The target is a DUF4265 domain-containing protein from Streptomyces, and the sequence used here may be just one domain of it.

Target sequence: MSSAEVQTAVDHGDGTARLDSIPWFVRGLACGDVVVTEPDEEGVRWAGEVVRCSGNCTIRLIVFRDGGSGPARQSVINAFRDLGVDGEGIGRFGMVALDVPPTADLAKVRRLLDHGVVKEWWDMEEGCITDRWRAVSA

The site includes a strand near the target's N-terminus, with backbone available for pairing, and an adjoining hydrophobic surface bordered by charged residues. The binder is a 69-residue minibinder with one strand and three helices.

Starting binder: QVDPNGNFDLRIPNGRPELIDELEALFPDVDIRAIVAALLVLRPGVGLETAKEAVRRYVARRARRRARR

The binder's strand runs along target residues 3 to 11 and also pairs with target Arg45 and Ala47. Its first two helices cover target Phe25, Ile62, Phe64 and Phe93, while the third reaches target Glu120 and Asp123.

All structures and effects on binding here are computed estimates, not measurements. Each variant is compared with the baseline, the best design so far, and its edits are carried forward only if it improves on that design.

## Variant 1: N14L+I20M

The binder receives N14L+I20M, and the predicted outcome is a large decline in binding. In the baseline, binder Asn14 hydrogen-bonds to target Glu5, and binder Ile20 rests against target Phe25 and Phe93. The variant cannot be placed reliably on the target, so there are no new contacts to show which edit is responsible.

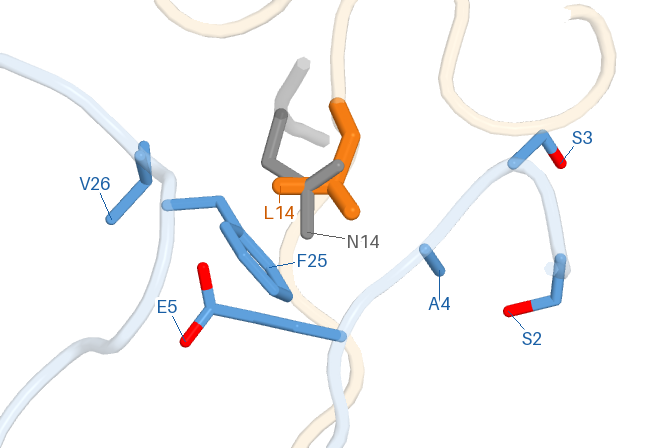
N14L near target Ser3, Glu5, Phe25 and Val26, with the old side chain gray, the new one orange and the target's residues blue. Each close-up shows one of several predicted models, with close polar atoms joined by dashes; some don't hold up in repeat predictions, and the text doesn't count them.

## Variant 2: N7R

Edited by N7R, the binder is expected to bind about as strongly as before. Arg7, on the binder's strand, keeps asparagine's contact with target Thr8 and adds a salt bridge to target Asp20. Surface salt bridges often yield little because water competes for both charges, which may apply here.

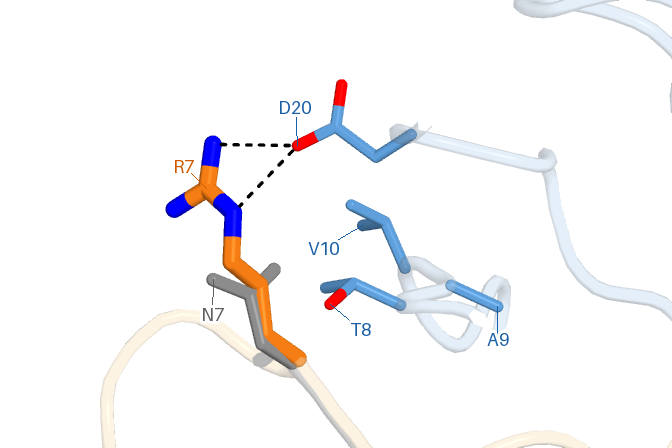
N7R beside target Thr8, Ala9, Val10 and Asp20.

## Variant 3: N14S

After N14S, predicted affinity is roughly level with the baseline. In the loop following the binder's strand, serine keeps the backbone hydrogen bond to target Ser3 and the contacts with target Phe25 and Val26. It loses the hydrogen bond to target Glu5, which therefore seems dispensable.

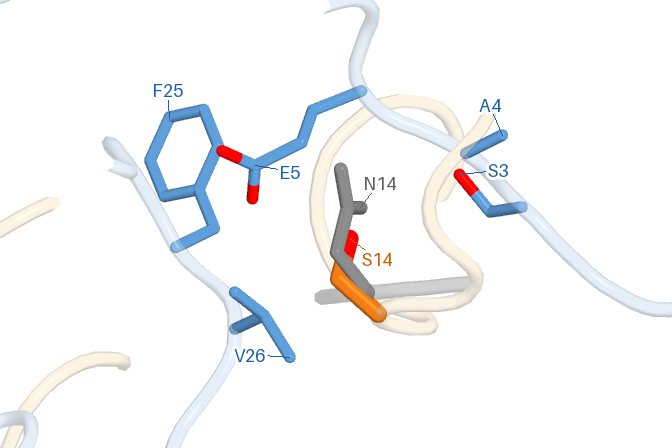
N14S among target Ser3, Ala4, Glu5, Phe25 and Val26.

## Variant 4: D21Y

D21Y neither helps nor hurts modelled binding. Asp21, in the binder's first helix, forms a salt bridge with target Arg92, whereas tyrosine only grazes target Arg92 and Phe93. Binder Glu24 also pairs with that arginine and may cushion the loss.

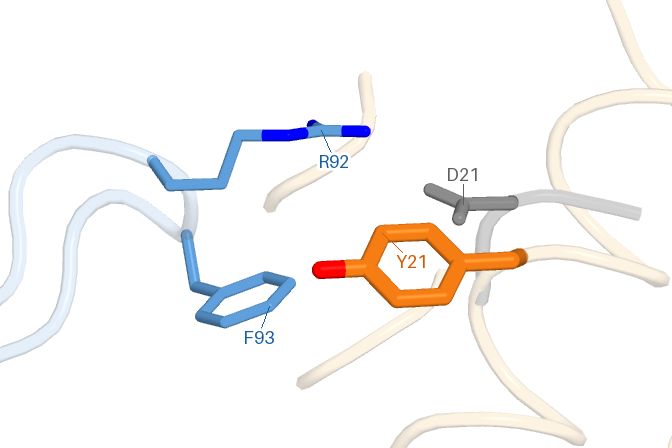
D21Y next to target Arg92 and Phe93.

## Variant 5: R65F

If R65F goes ahead, the baseline is predicted to be much the better binder. Arg65, in the binder's third helix, only brushes target Glu120 and Asp123, yet the variant has no dependable binding mode. Such light contacts do not explain so large a loss, though a positive charge near these acids may matter.

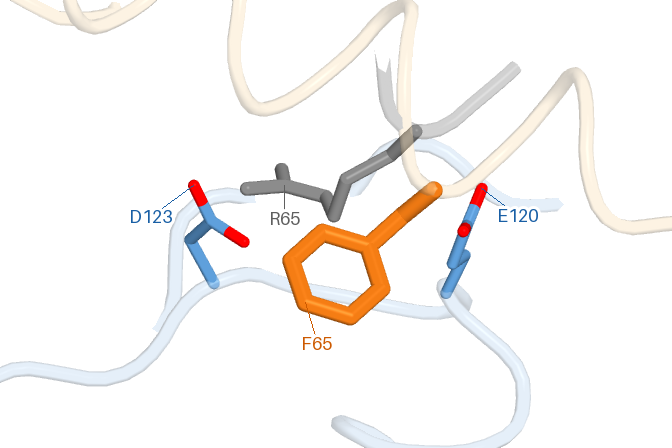
R65F near target Glu120 and Asp123, with the variant laid onto the earlier design's pose.

## Variant 6: N14V

The edit is N14V, and the computed outcome is a decline in binding. Binder Val14 keeps the backbone bond to target Ser3 and touches target Glu5 without hydrogen-bonding to it. Serine lost that same bond harmlessly, so a likelier reason is that a branched, nonpolar side chain fits this loop poorly.

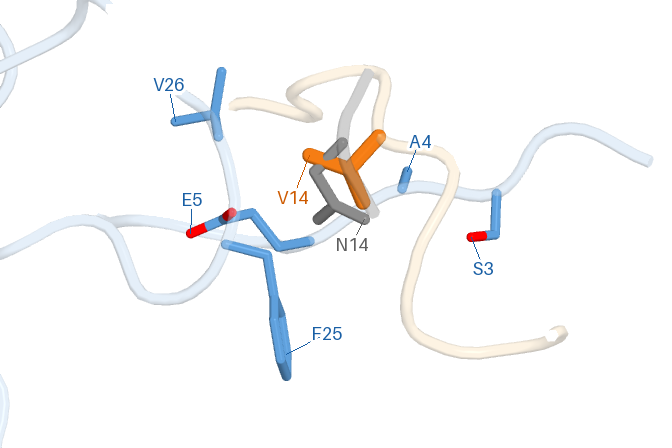
N14V with target Ser3, Ala4, Glu5, Phe25 and Val26.

## Variant 7: L10T+I12K

With L10T+I12K, the binder is expected to bind far less strongly. On its strand, Leu10 lies against target Ala9, Arg45, Trp46 and Ala47, and Ile12 reaches target Val26 and Leu29. The backbone pairing survives, but threonine loses target Trp46 and lysine brings a charge among nonpolar groups. New hydrogen bonds to the target's backbone apparently fail to compensate, though the two edits cannot be judged separately.

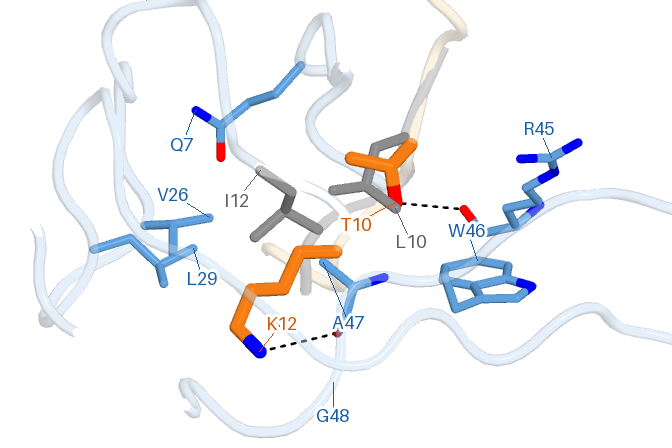
L10T+I12K among target Gln7, Val26, Leu29, Arg45, Trp46 and Ala47.

## Variant 8: I20T

After I20T, the binder shows a predicted loss in affinity. Ile20 extends from its first helix to target Phe25 and Phe93, while the smaller, more polar threonine makes no lasting contact. These aromatic rings seem to need a nonpolar partner long enough to reach them.

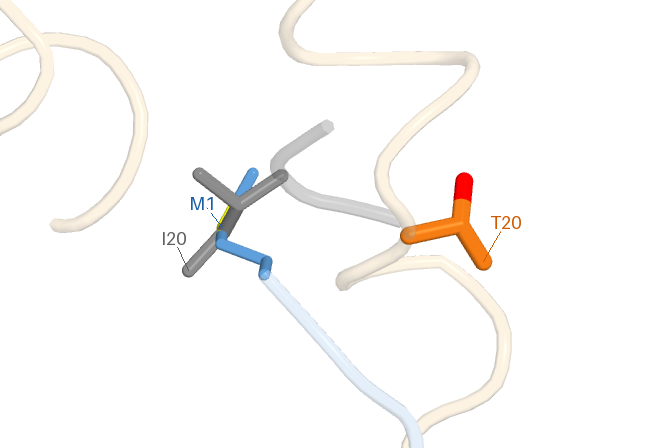
I20T with target Met1, the old binder laid onto the new pose.

## Variant 9: L10R+R62K

L10R+R62K badly hurts modelled binding. Binder Arg10 gives up leucine's packing and its backbone bond to target Gln7, the binder shifts, and its Phe8 unpairs from target Ala9. In the third helix, position 62 trades contact with target Phe64 for a salt bridge to target Asp123. The disrupted strand is a plausible cause, but neither edit is tested alone.

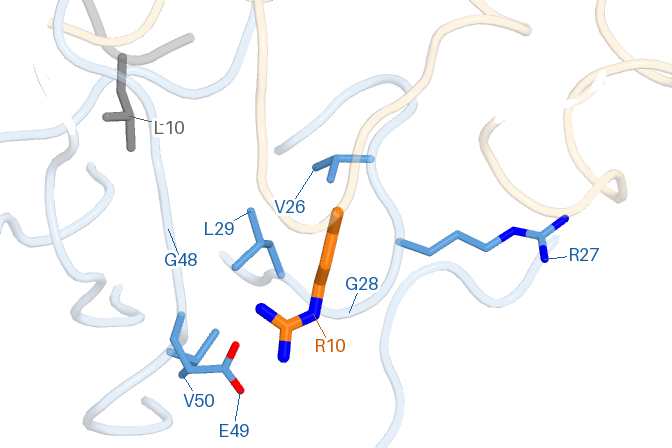
L10R near target Val26, Arg27, Leu29 and Gly48, with the old binder laid onto the new pose.

## Variant 10: V41D

If V41D is made, the variant about matches the baseline in predicted binding. Val41, in the binder's second helix, hydrogen-bonds to target Arg27 through its backbone. Aspartate loses that bond and hardly meets the arginine, so opposite charges placed nearby need not form a salt bridge.

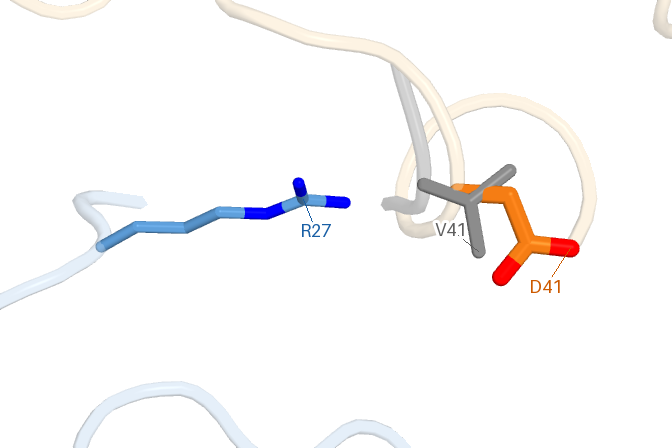
V41D beside target Arg27.

## Variant 11: F8L+L10V

The binder's strand receives F8L+L10V, and predicted binding declines. Both positions keep their backbone pairing. However, binder Leu8 loses phenylalanine's packing against target Ala9, Val10 and Ala17, and binder Val10 no longer reaches target Arg45, Trp46 or Ala47. Taken together, the edits suggest that the strand needs bulk as well as nonpolar character.

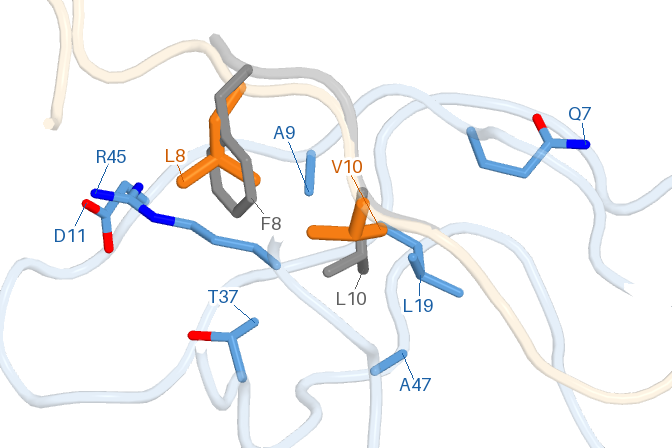
F8L+L10V among target Gln7, Ala9, Asp11, Arg45 and Ala47.

## Variant 12: R33F+A37L

Edited by R33F+A37L, the binder is expected to bind much more weakly. Arg33 and Ala37, in its second helix, both sit against target Ile62, and the arginine hydrogen-bonds to the backbone of target Val63 and Gly67. No trustworthy arrangement emerges for the variant. Lost hydrogen bonds, crowding by leucine, or both could be responsible.

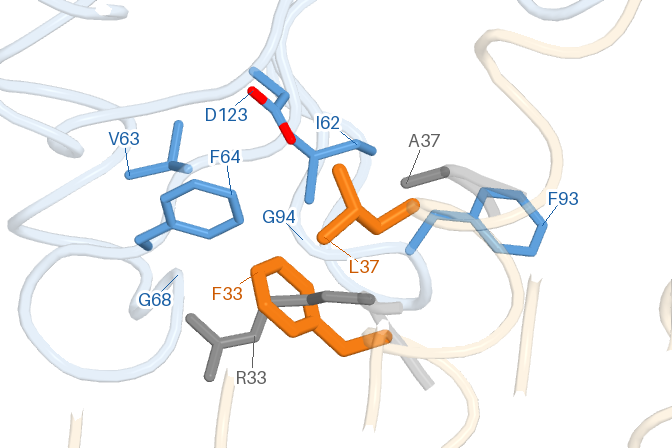
R33F+A37L near target Ile62, Val63, Phe64 and Phe93.

## Variant 13: P13I

After P13I, computed affinity is on a par with the baseline. At the end of the binder's strand, isoleucine leans on target Trp46 as proline does. The rigid proline ring thus appears unnecessary for this contact.

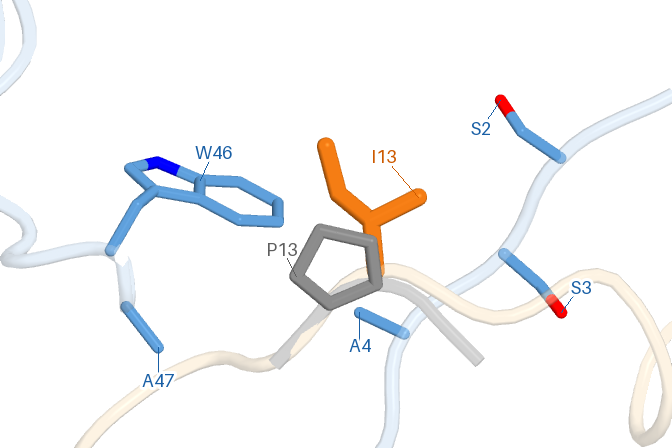
P13I beside target Ser3, Ala4, Trp46 and Ala47.

## Variant 14: I32Q+R65E

I32Q+R65E hurts predicted binding. In the binder's second helix, Gln32 keeps isoleucine's contact with target Arg92 but loses target Phe93. Binder Glu65 puts a negative charge close to target Glu120. Both lost packing and repulsion are reasonable explanations, and this variant does not separate them.

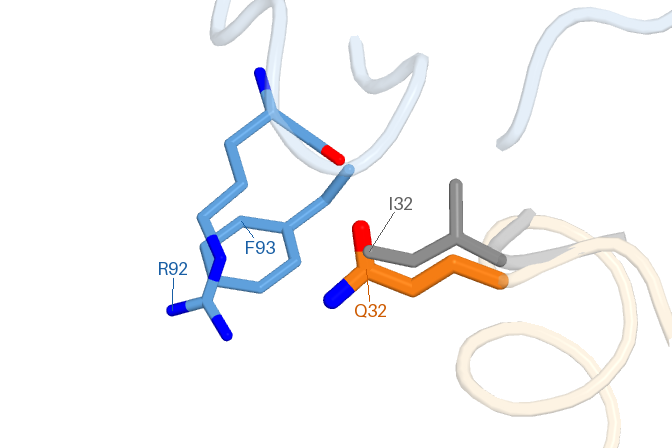
I32Q next to target Arg92 and Phe93.

## Variant 15: V2A+D9Q

If V2A+D9Q goes ahead, the baseline is expected to remain the better binder. Binder Val2 has only glancing contact with target Asp11 and Arg45, and alanine has nothing steady. On the strand, binder Gln9 touches target Val6 just as aspartate does. These small differences leave the decline unexplained.

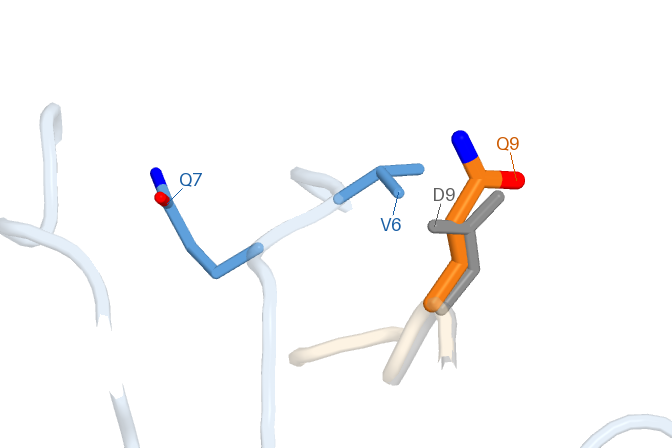
D9Q beside target Val6 and Gln7.

## Variant 16: N7R+G15N

The binder receives N7R+G15N, and the predicted outcome is an improvement in binding. Binder Arg7 again keeps target Thr8 and adds the salt bridge to target Asp20. In the first helix, Gly15 skims target Ser3 and Phe25, and asparagine skims only the serine. Elsewhere, binder Pro44 gains contact with target Arg27.

Since N7R alone made no clear difference, G15N seems to contribute, by itself or in combination, although its own contacts do not show how. Both edits are carried forward as the new baseline.

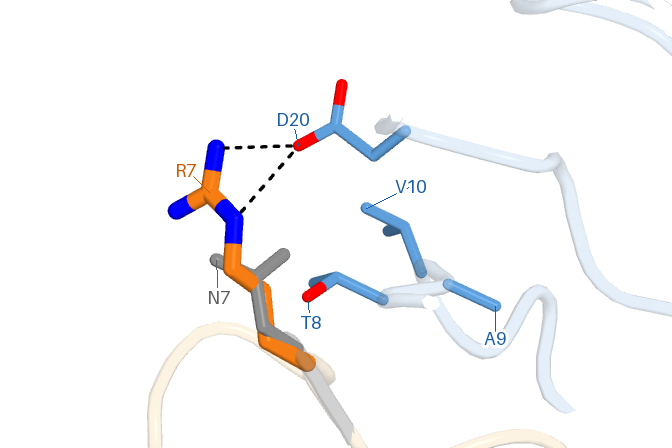
N7R with target Thr8, Ala9, Val10 and Asp20.

## Variant 17: R16L+R33L

With R16L+R33L, the binder is expected to bind far less strongly than the new baseline. Binder Arg16, though close to the positive target residues Arg27 and Arg60, forms a salt bridge with target Glu125 and hydrogen-bonds to the backbone of target Phe25. Binder Arg33 bonds to the backbone of target Val63 and Gly67. The leucines preserve nonpolar contact but cannot make these polar links, which probably explains their joint cost.

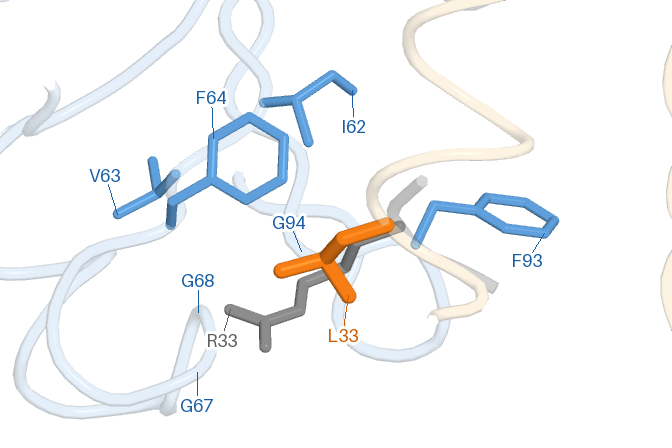
R33L among target Ile62, Val63, Phe64, Gly67, Phe93 and Gly94.

## Variant 18: L40E

After L40E, the binder shows a large predicted loss in affinity. Leu40, in its second helix, nestles against target Ile62 and Glu125. The variant cannot be positioned with confidence, presumably because glutamate would put a negative charge beside both a nonpolar side chain and another acid.

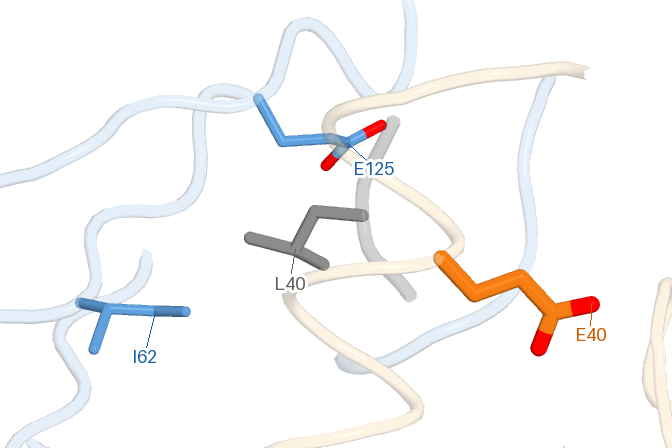
L40E next to target Ile62 and Glu125.

## Variant 19: A34E

If A34E goes ahead, the baseline is predicted to be outperformed. Ala34, in the binder's second helix, has no lasting contact with the target, whereas glutamate reaches target Phe64. It forms no salt bridge to the target, so the gain may come from its longer side chain lying against the ring. The edit is kept.

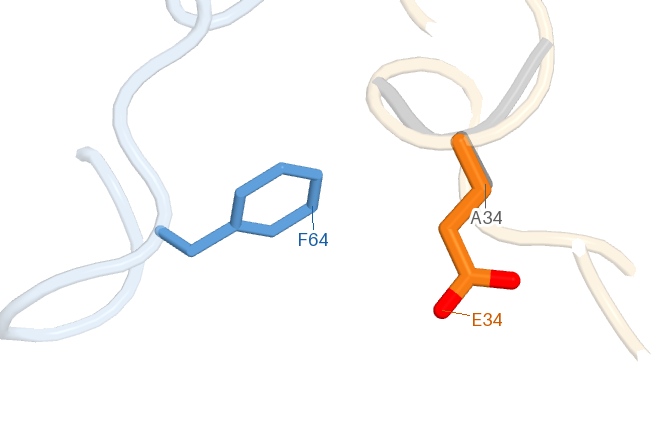
A34E beside target Phe64.

## The final design and what the target favors

The best design carries N7R+G15N+A34E. It is predicted to bind far better than the starting binder, and its interface is modelled with confidence.

Final binder: QVDPNGRFDLRIPNNRPELIDELEALFPDVDIREIVAALLVLRPGVGLETAKEAVRRYVARRARRRARR

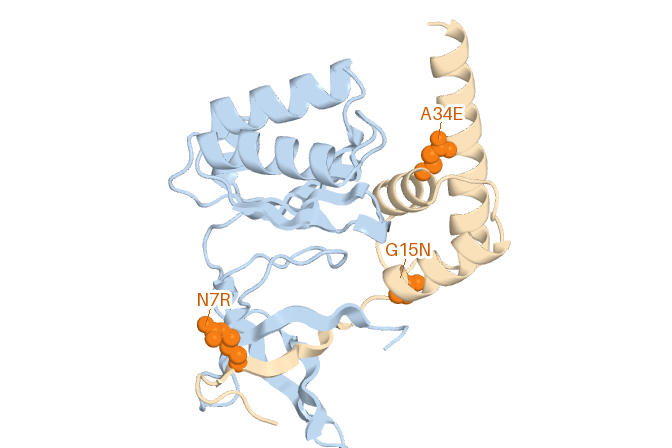
The whole final complex, with the target pale blue, the binder pale orange and the side chains that differ from the start as orange spheres.

The predictions favor a binder strand that pairs with the target's backbone and carries large nonpolar side chains, as Phe8, Leu10 and Ile12 do. Variants with smaller, polar or charged residues there fare worse, although all involve paired edits. On the helices, single edits support keeping binder Ile20 against target Phe25 and Phe93, and binder Leu40 against target Ile62. Paired edits suggest, less firmly, a nonpolar residue at binder position 32 and a small one at 37.

Around this core, the predictions favor binder arginines at 16 and 33, which hydrogen-bond to the target's backbone, and at 65, which forms a salt bridge with target Glu120 in the final design. They also favor binder Arg7 together with Asn15, and Glu34 within reach of target Phe64. Binder position 14 suits a small polar residue, while 13, 21 and 41 tolerate the replacements tried. The changes to avoid, by these predictions, are shrinking or charging the nonpolar core, placing acids against target Glu120 or Glu125, and exchanging the helical arginines at 16, 33 and 65 for purely hydrophobic side chains.